# Fitting a nanobody to a HicB-like antitoxin

A methionine lies on a strand within this binding site, offering a flexible, greasy side chain between an acidic patch and a helix. It belongs to the target, a bacterial protein containing a HicB-like antitoxin domain. The binder is a nanobody (VHH) of 114 residues.

Target sequence: MPERTRAKVLVNLIYDKDYKGYVAEVPQLPGCMSQGKTAEAALKNARKAIRVYLREAGGRRLREVPEVITSQIEVRL

Starting design: QVQLVESGGGLVQAGGSLRLSCAASGSIDIDEAVGWYRQAPGKQRELVAAIAYSGRTNYADSVKGRFTLSRDNAKNTVYLQMNSLKPEDTAVYYCNVVSGDLYWGQGTQVTVSS

The two are predicted to dock like this:
Amino acid sequence: MPERTRAKVLVNLIYDKDYKGYVAEVPQLPGCMSQGKTAEAALKNARKAIRVYLREAGGRRLREVPEVITSQIEVRL
Amino acid sequence: QVQLVESGGGLVQAGGSLRLSCAASGSIDIDEAVGWYRQAPGKQRELVAAIAYSGRTNYADSVKGRFTLSRDNAKNTVYLQMNSLKPEDTAVYYCNVVSGDLYWGQGTQVTVSS
């Protein structure tokens, strides 16, 4: 049985005080956006939006997605 | 039961402008992000832009600076203002909503002549 193609895509969750929920942005896929009232809902909707982008409405193919490294650093103020 | 209806398409000369509308009908308001996509003849559908409920926008590189999204939540409508139109913008334009399920409108034709 062939396995489905899997991709790891970076999603930034941004809390929106006016919406009182999360906006999901996909920096590797310009224009791709979704939202949800919880982080989990926003990620579920982002997954669907990403699938549309990469499989049905491709402005960018999966192999053209840039590699991204995410880091957190501590800064004394 | 969400039905999305696009309108405002038409024939326009290069350099011209059009404003597309995406409205929800039925018993459900659009209270989620709305995306605009387009499909040119013989090509895959591509994302154009998206707007969050509160007005936060994100654009594909190909339309930045030329297209502007806005929304009127009182009218349950999203607008795509398209300026400086080019022949390569010719496509059927669709709006969609991802809210648990994926909902698409039927599309509106935009034709930009040279």

Numbering runs sequentially along each chain, without an antibody scheme. All structures and outcomes here are computed, and none has been tested by experiment.

At the start, the binder's CDR1 and CDR2 loops meet the target's strands and nearby loops, while CDR3 and part of the framework face the helix. Every mutation is in the binder, and each variant is built on and compared with the incumbent, the best design so far.

## 1. Y53T, R56D and N58I

Does this triple CDR2 variant retain less predicted affinity than the starting design?

Result: Yes, far less, and it cannot be placed reliably on the target. In the incumbent, binder Y53 rests against target Y19, binder R56 forms a salt bridge with target E25, and binder N58 hydrogen-bonds to the backbone of target G31. Putting aspartate opposite E25 probably turns attraction into repulsion, but any of the mutations could contribute.

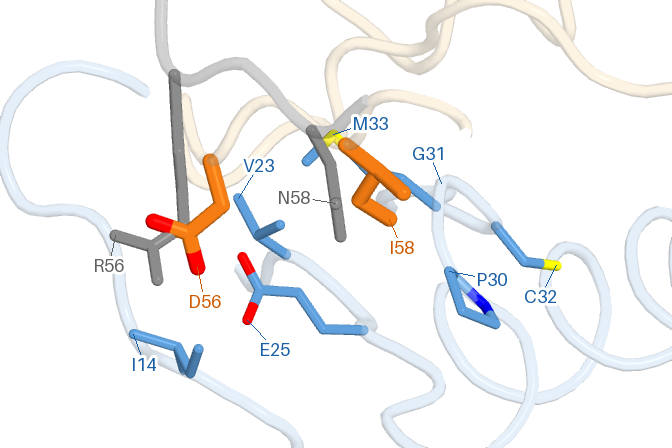
R56D and N58I are laid onto the earlier design's pose near target V23, E25 and G31, with old side chains gray, new ones orange and target residues blue. Only one of the repeated predictions is pictured each time, with dashes for its possible hydrogen bonds; the text counts only contacts that most of the models share.

## 2. A33F and N58R

Do A33F and N58R make a weaker binder in the prediction?

Result: Yes, a much weaker one, with no dependable binding position. Binder A33, in CDR1, sits against target S34 and Q35, and binder N58 lies against target G31. Both replacements are much larger, so crowding is plausible at either site.

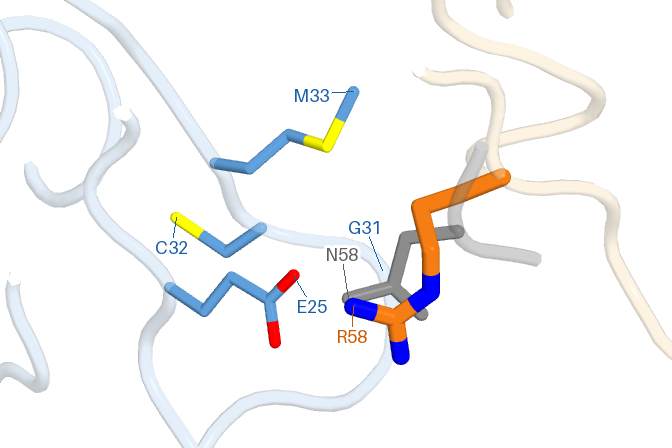
N58R is shown with target E25, G31, C32 and M33.

## 3. A52N and G100S

What is the predicted effect of A52N and G100S on binding?

Result: Positive. In CDR2, binder A52 only grazes the target, whereas N52 hydrogen-bonds to target D16 and Q35 and leans on V23. In CDR3, binder G100 has backbone hydrogen bonds to target N45 and K48, while S100 merely brushes target V52.

Binder R45 also gains a salt bridge with target E56, and in CDR1, binder I30 and D31 take over bonds to target Q35 and Y19. The new amide is an appealing explanation, though neither mutation is tried alone. This variant becomes the incumbent.

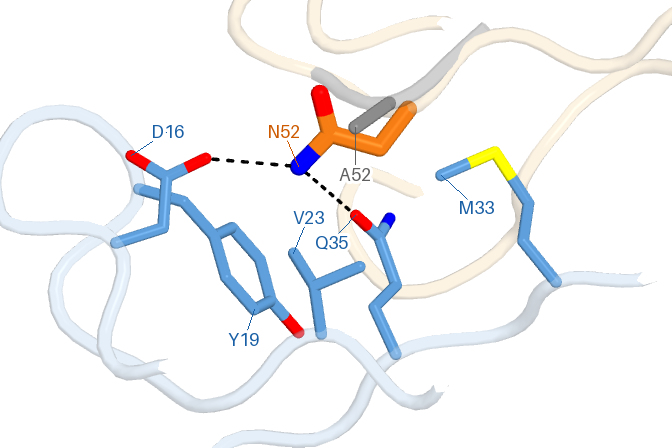
A52N is shown with target D16, Y19, V23, M33 and Q35.

## 4. S100Y

After S100Y, how well is the nanobody expected to bind?

Result: Probably far less well than before. Binder S100 makes only glancing contact with target V52, and with tyrosine there no credible complex emerges. Light contact need not mean spare room: the ring may crowd the helix or reshape CDR3.

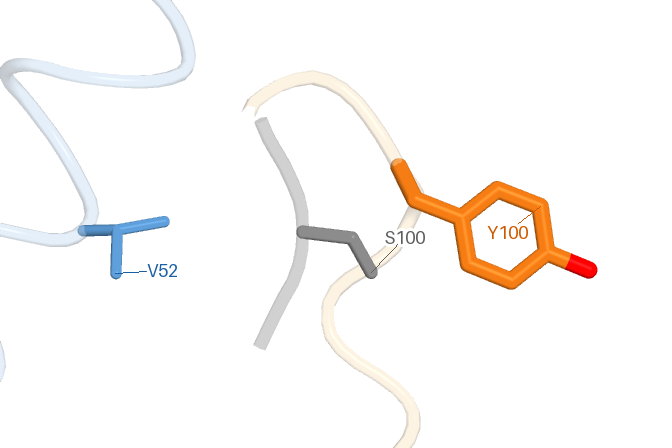
S100Y is shown beside target V52.

## 5. T57A

Does the T57A variant retain less predicted affinity than the incumbent?

Result: No, it holds more. Binder T57, in CDR2, hardly reaches target M33, and A57 has no consistent target contact. Its neighbors shift, however: binder N52 settles against target M33, binder S54 against target Y19, and binder N58 against target E25, while losing its hydrogen bond to the target G31 backbone. Removing a branched side chain may let the loop seat better. T57A is carried forward.

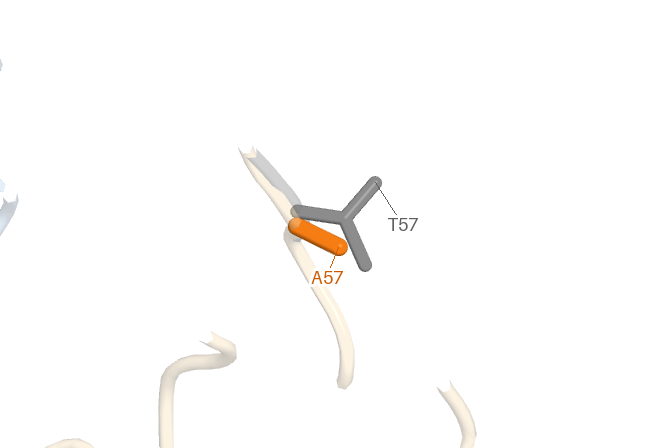
T57A is shown with no target residue close enough to be drawn.

## 6. R56K

Does R56K make a weaker binder in the prediction?

Result: Yes, much weaker. Binder K56 keeps the arginine's contact with target V23 but lacks its salt bridge to target E25. Contacts also disappear between binder L47 and target C32, binder N52 and target V23, and binder Y53 and target Y19. The charge is unchanged, which suggests that in this design the shorter side chain fails to reach its partner and the interface loosens.

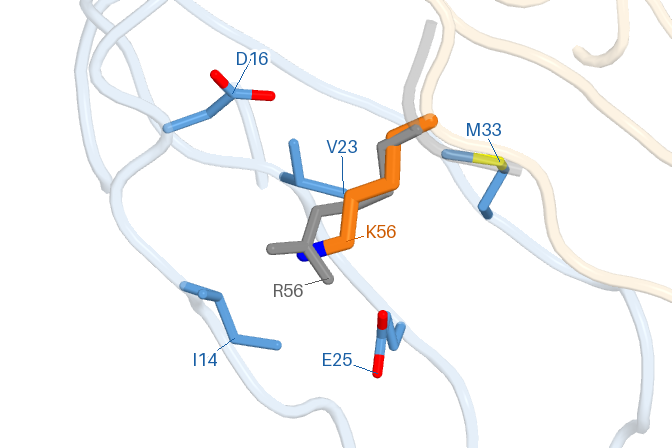
R56K is shown with target I14, D16, V23, E25 and M33.

## 7. D31T, S54G and S99V

What is the predicted effect of D31T, S54G and S99V?

Result: Positive. In CDR1, binder D31 hydrogen-bonds to target Y19, whereas T31 bonds through its backbone to target Q35, as binder I30 ceases to. In CDR2, S54G gives up a hydrogen bond to target D16 and most contact with D18 and Y19. In CDR3, S99V extends contact from target K48 to N45 as well, and binder R56 now reaches target I14.

Valine may suit the hydrocarbon stem of the target's lysine, but the credit cannot be divided. All three mutations enter the incumbent.

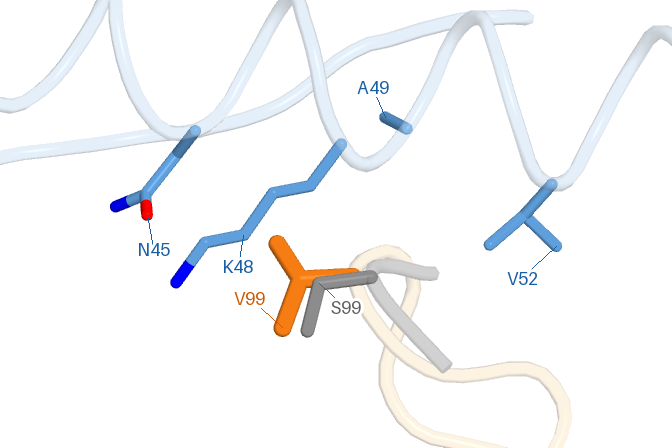
S99V is shown with target N45, K48, A49 and V52.

## 8. N52Y, G54Y and S100V

After N52Y, G54Y and S100V, how well is the nanobody expected to bind?

Result: Probably far less well, as its position on the target becomes uncertain. Binder N52 hydrogen-bonds to target D16 and nestles against V23 and Q35, while binder G54 and S100 only skim the surface. The tyrosines may overfill the space around CDR2, though the valine could also be responsible.

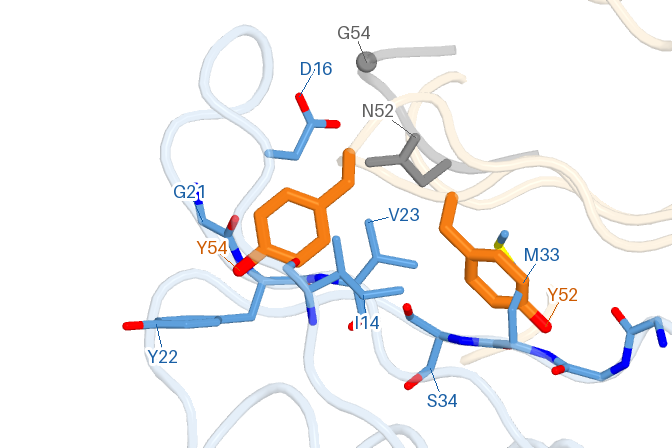
N52Y and G54Y are laid onto the earlier design's pose near target I14, D16, V23 and M33.

## 9. Y53F and G54R

Does the variant with Y53F and G54R retain less predicted affinity?

Result: Yes, far less, with no trustworthy placement. Binder Y53 lies against target Y19 and bonds to Q35 through its backbone, and phenylalanine could in principle do both. Arginine at 54 might seem suited to target D16 and D18, yet this turn may need glycine's small size or flexibility. The pair leaves the cause unresolved.

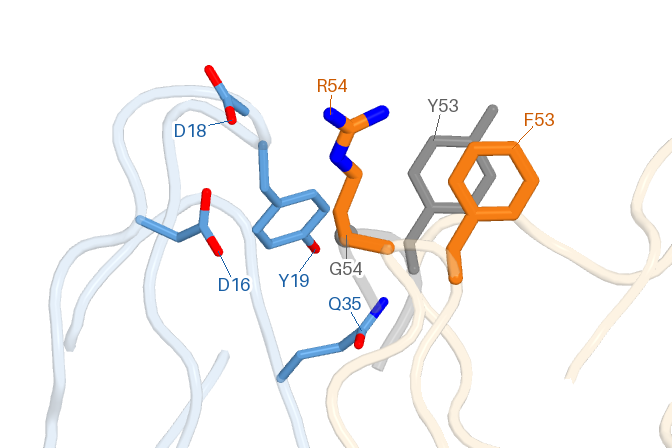
Y53F and G54R are shown with target D16, D18, Y19 and Q35.

## 10. N52T

Does N52T make a weaker binder in the prediction?

Result: Yes, far weaker. Binder T52 touches target V23 and M33 but loses the asparagine's hydrogen bond to D16 and its contact with Q35. Further off, binder N58 loses a hydrogen bond to target E25, and binder R45 its salt bridge to target E56. This single mutation suggests that polarity is not enough: the amide's reach toward D16 seems to matter.

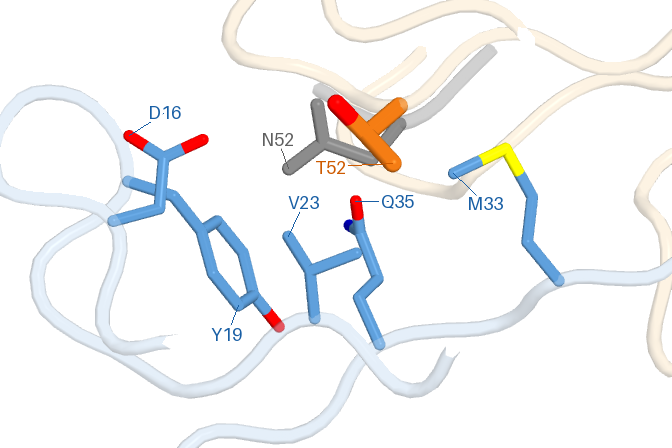
N52T is shown with target D16, Y19, V23, M33 and Q35.

## 11. Y59H

What is the predicted effect of Y59H?

Result: Neutral. Binder Y59, at the end of CDR2, shares a backbone-to-backbone hydrogen bond with target G31, while H59 only brushes target P30 and G31. The contacts do not explain why losing that bond costs so little. The incumbent keeps its tyrosine.

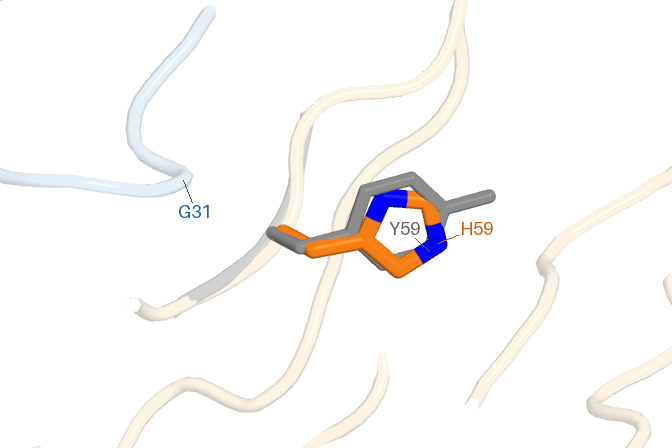
Y59H is shown beside target G31.

## 12. A33R and N58D

After A33R and N58D, how well is the nanobody expected to bind?

Result: Probably far less well, and no convincing complex forms. Binder A33 sits against target Q35, where arginine may not fit. Binder N58 hydrogen-bonds to target E25 and touches G31 and M33, so aspartate would replace a hydrogen-bond donor with a negative charge beside an acid. Either mutation could account for the loss.

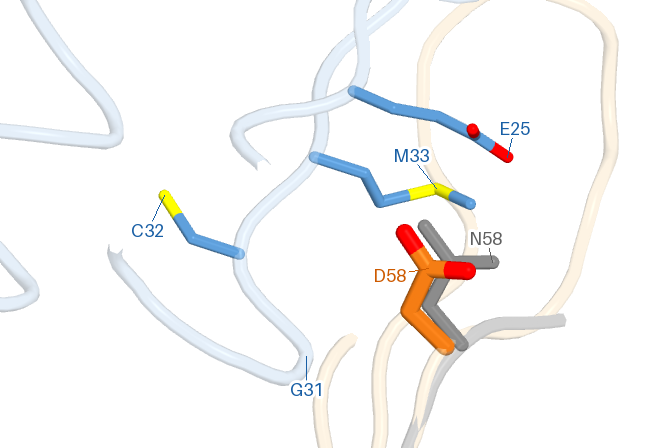
N58D is laid onto the earlier design's pose near target E25, G31, C32 and M33.

## 13. R56M and N58H

Does the variant with R56M and N58H retain less predicted affinity?

Result: Yes, far less, and its docking is unreliable. Both original binder residues engage target E25, R56 by a salt bridge and N58 by a hydrogen bond. Methionine might preserve the arginine's contact with target I14 and V23 but cannot pair with a charge, and histidine changes the donor's geometry. Disturbing both partners of E25 is a likely cause.

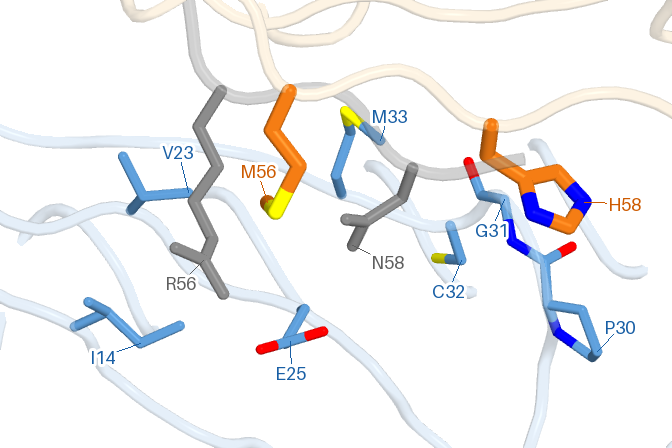
R56M and N58H are shown with target I14, V23, E25, G31 and M33.

## 14. I51Y and D101E

Do I51Y and D101E make a weaker binder in the prediction?

Result: Yes, much weaker, with no well-defined binding mode. Binder I51 scarcely meets target M33 and may mainly support CDR2. Binder D101, in CDR3, rests on target V52 and forms a salt bridge with R55, but also lies near the like-charged E56. A longer acid could upset that balance, or the tyrosine could distort CDR2.

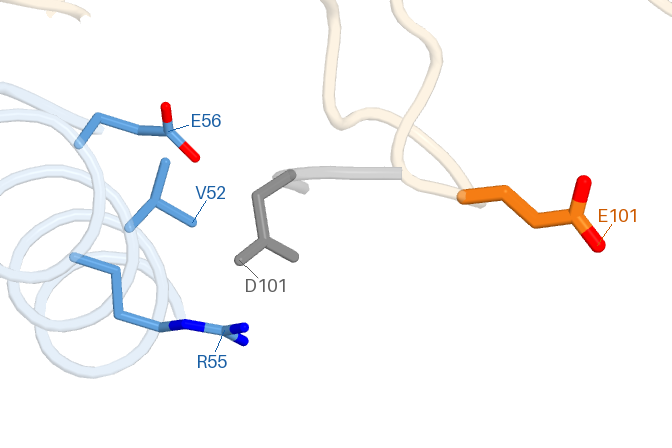
D101E is laid onto the earlier design's pose near target V52, R55 and E56.

## 15. V98L

What is the predicted effect of V98L?

Result: Negative, and strongly so. Binder V98, in CDR3, lightly touches target M33, S34, A49 and V52. Leucine presses more firmly on M33, but binder Q44 loses its hydrogen bond to the target G58 backbone, binder L47 leaves target C32, and binder N52 leaves target Q35. The longer side chain may act as a wedge, improving one contact while prying others apart.

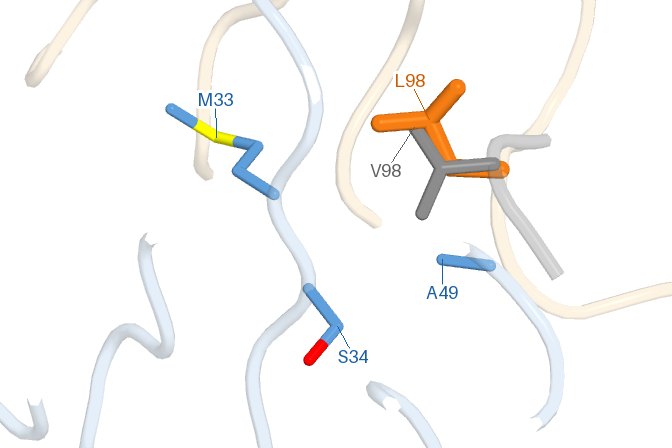
V98L is shown with target M33, S34 and A49.

## 16. V99Y

After V99Y, how well is the nanobody expected to bind?

Result: Probably less well than before. Binder Y99 meets the same target residues as valine, N45 and K48. Binder D101 moves clear of target E56 and binder R56 lies closer against target E25, but binder Q44 loses its bond to target G58. The ring may shift the binder without gaining a new partner, although these mixed changes explain the loss only partly.

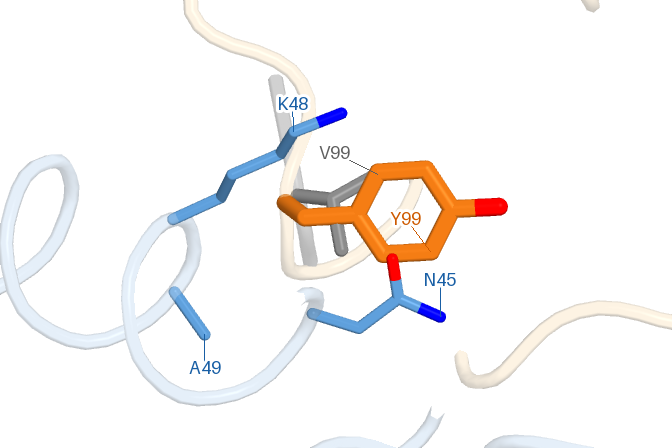
V99Y is shown with target N45, K48 and A49.

## 17. R56K

Does R56K, made on the present incumbent, retain less predicted affinity?

Result: No, it retains about the same, and the incumbent stays. Binder K56 loses contact with target I14 but keeps V23 and, unlike in variant 6, the salt bridge to E25. The intervening D31T, S54G and S99V may position the loop so that lysine can reach. Together, the two results suggest that forming the bridge matters more than which basic residue supplies it.

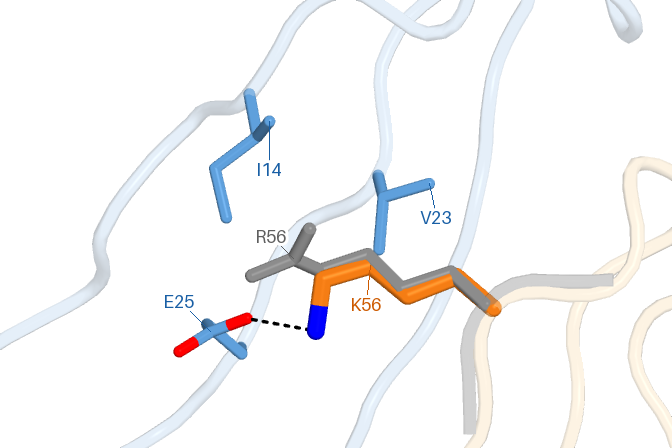
R56K is shown with target I14, V23 and E25.

## The resulting design

The best design is variant 7, which carries D31T, A52N, S54G, T57A, S99V and G100S. Its predicted binding is far better than that of the starting design, and its interface is modelled with confidence.

Final sequence: QVQLVESGGGLVQAGGSLRLSCAASGSIDITEAVGWYRQAPGKQRELVAAINYGGRANYADSVKGRFTLSRDNAKNTVYLQMNSLKPEDTAVYYCNVVVSDLYWGQGTQVTVSS

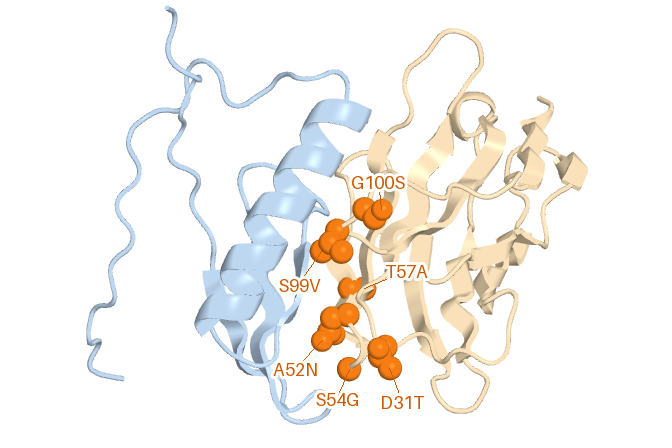
The whole final complex is shown with the target pale blue, the binder pale orange and side chains that differ from the start as orange spheres.

## What this target wants

The predictions favor a CDR2 that answers the target's acids. Binder position 52 does best with asparagine reaching target D16, and position 56 with a basic side chain bridging to target E25, arginine being the more dependable. Binder N58 also bonds to E25 and binder Y53 rests on target Y19, though neither is varied alone.

Along the helix, the modelled interface favors compact side chains: valines at binder 98 and 99, serine at 100, and D101 paired with target R55. The framework contributes too, with binder R45 bridging to target E56 and binder L47 covering target G31, C32 and Y53.

The main thing to avoid is added bulk. Larger residues at binder 98, 99 and 100 each lower predicted binding on their own, and enlarging 33, 51 or 54 appears only in combinations that fare poorly. Acids facing target E25 also look unfavorable, while trimming binder 57 to alanine helps the prediction.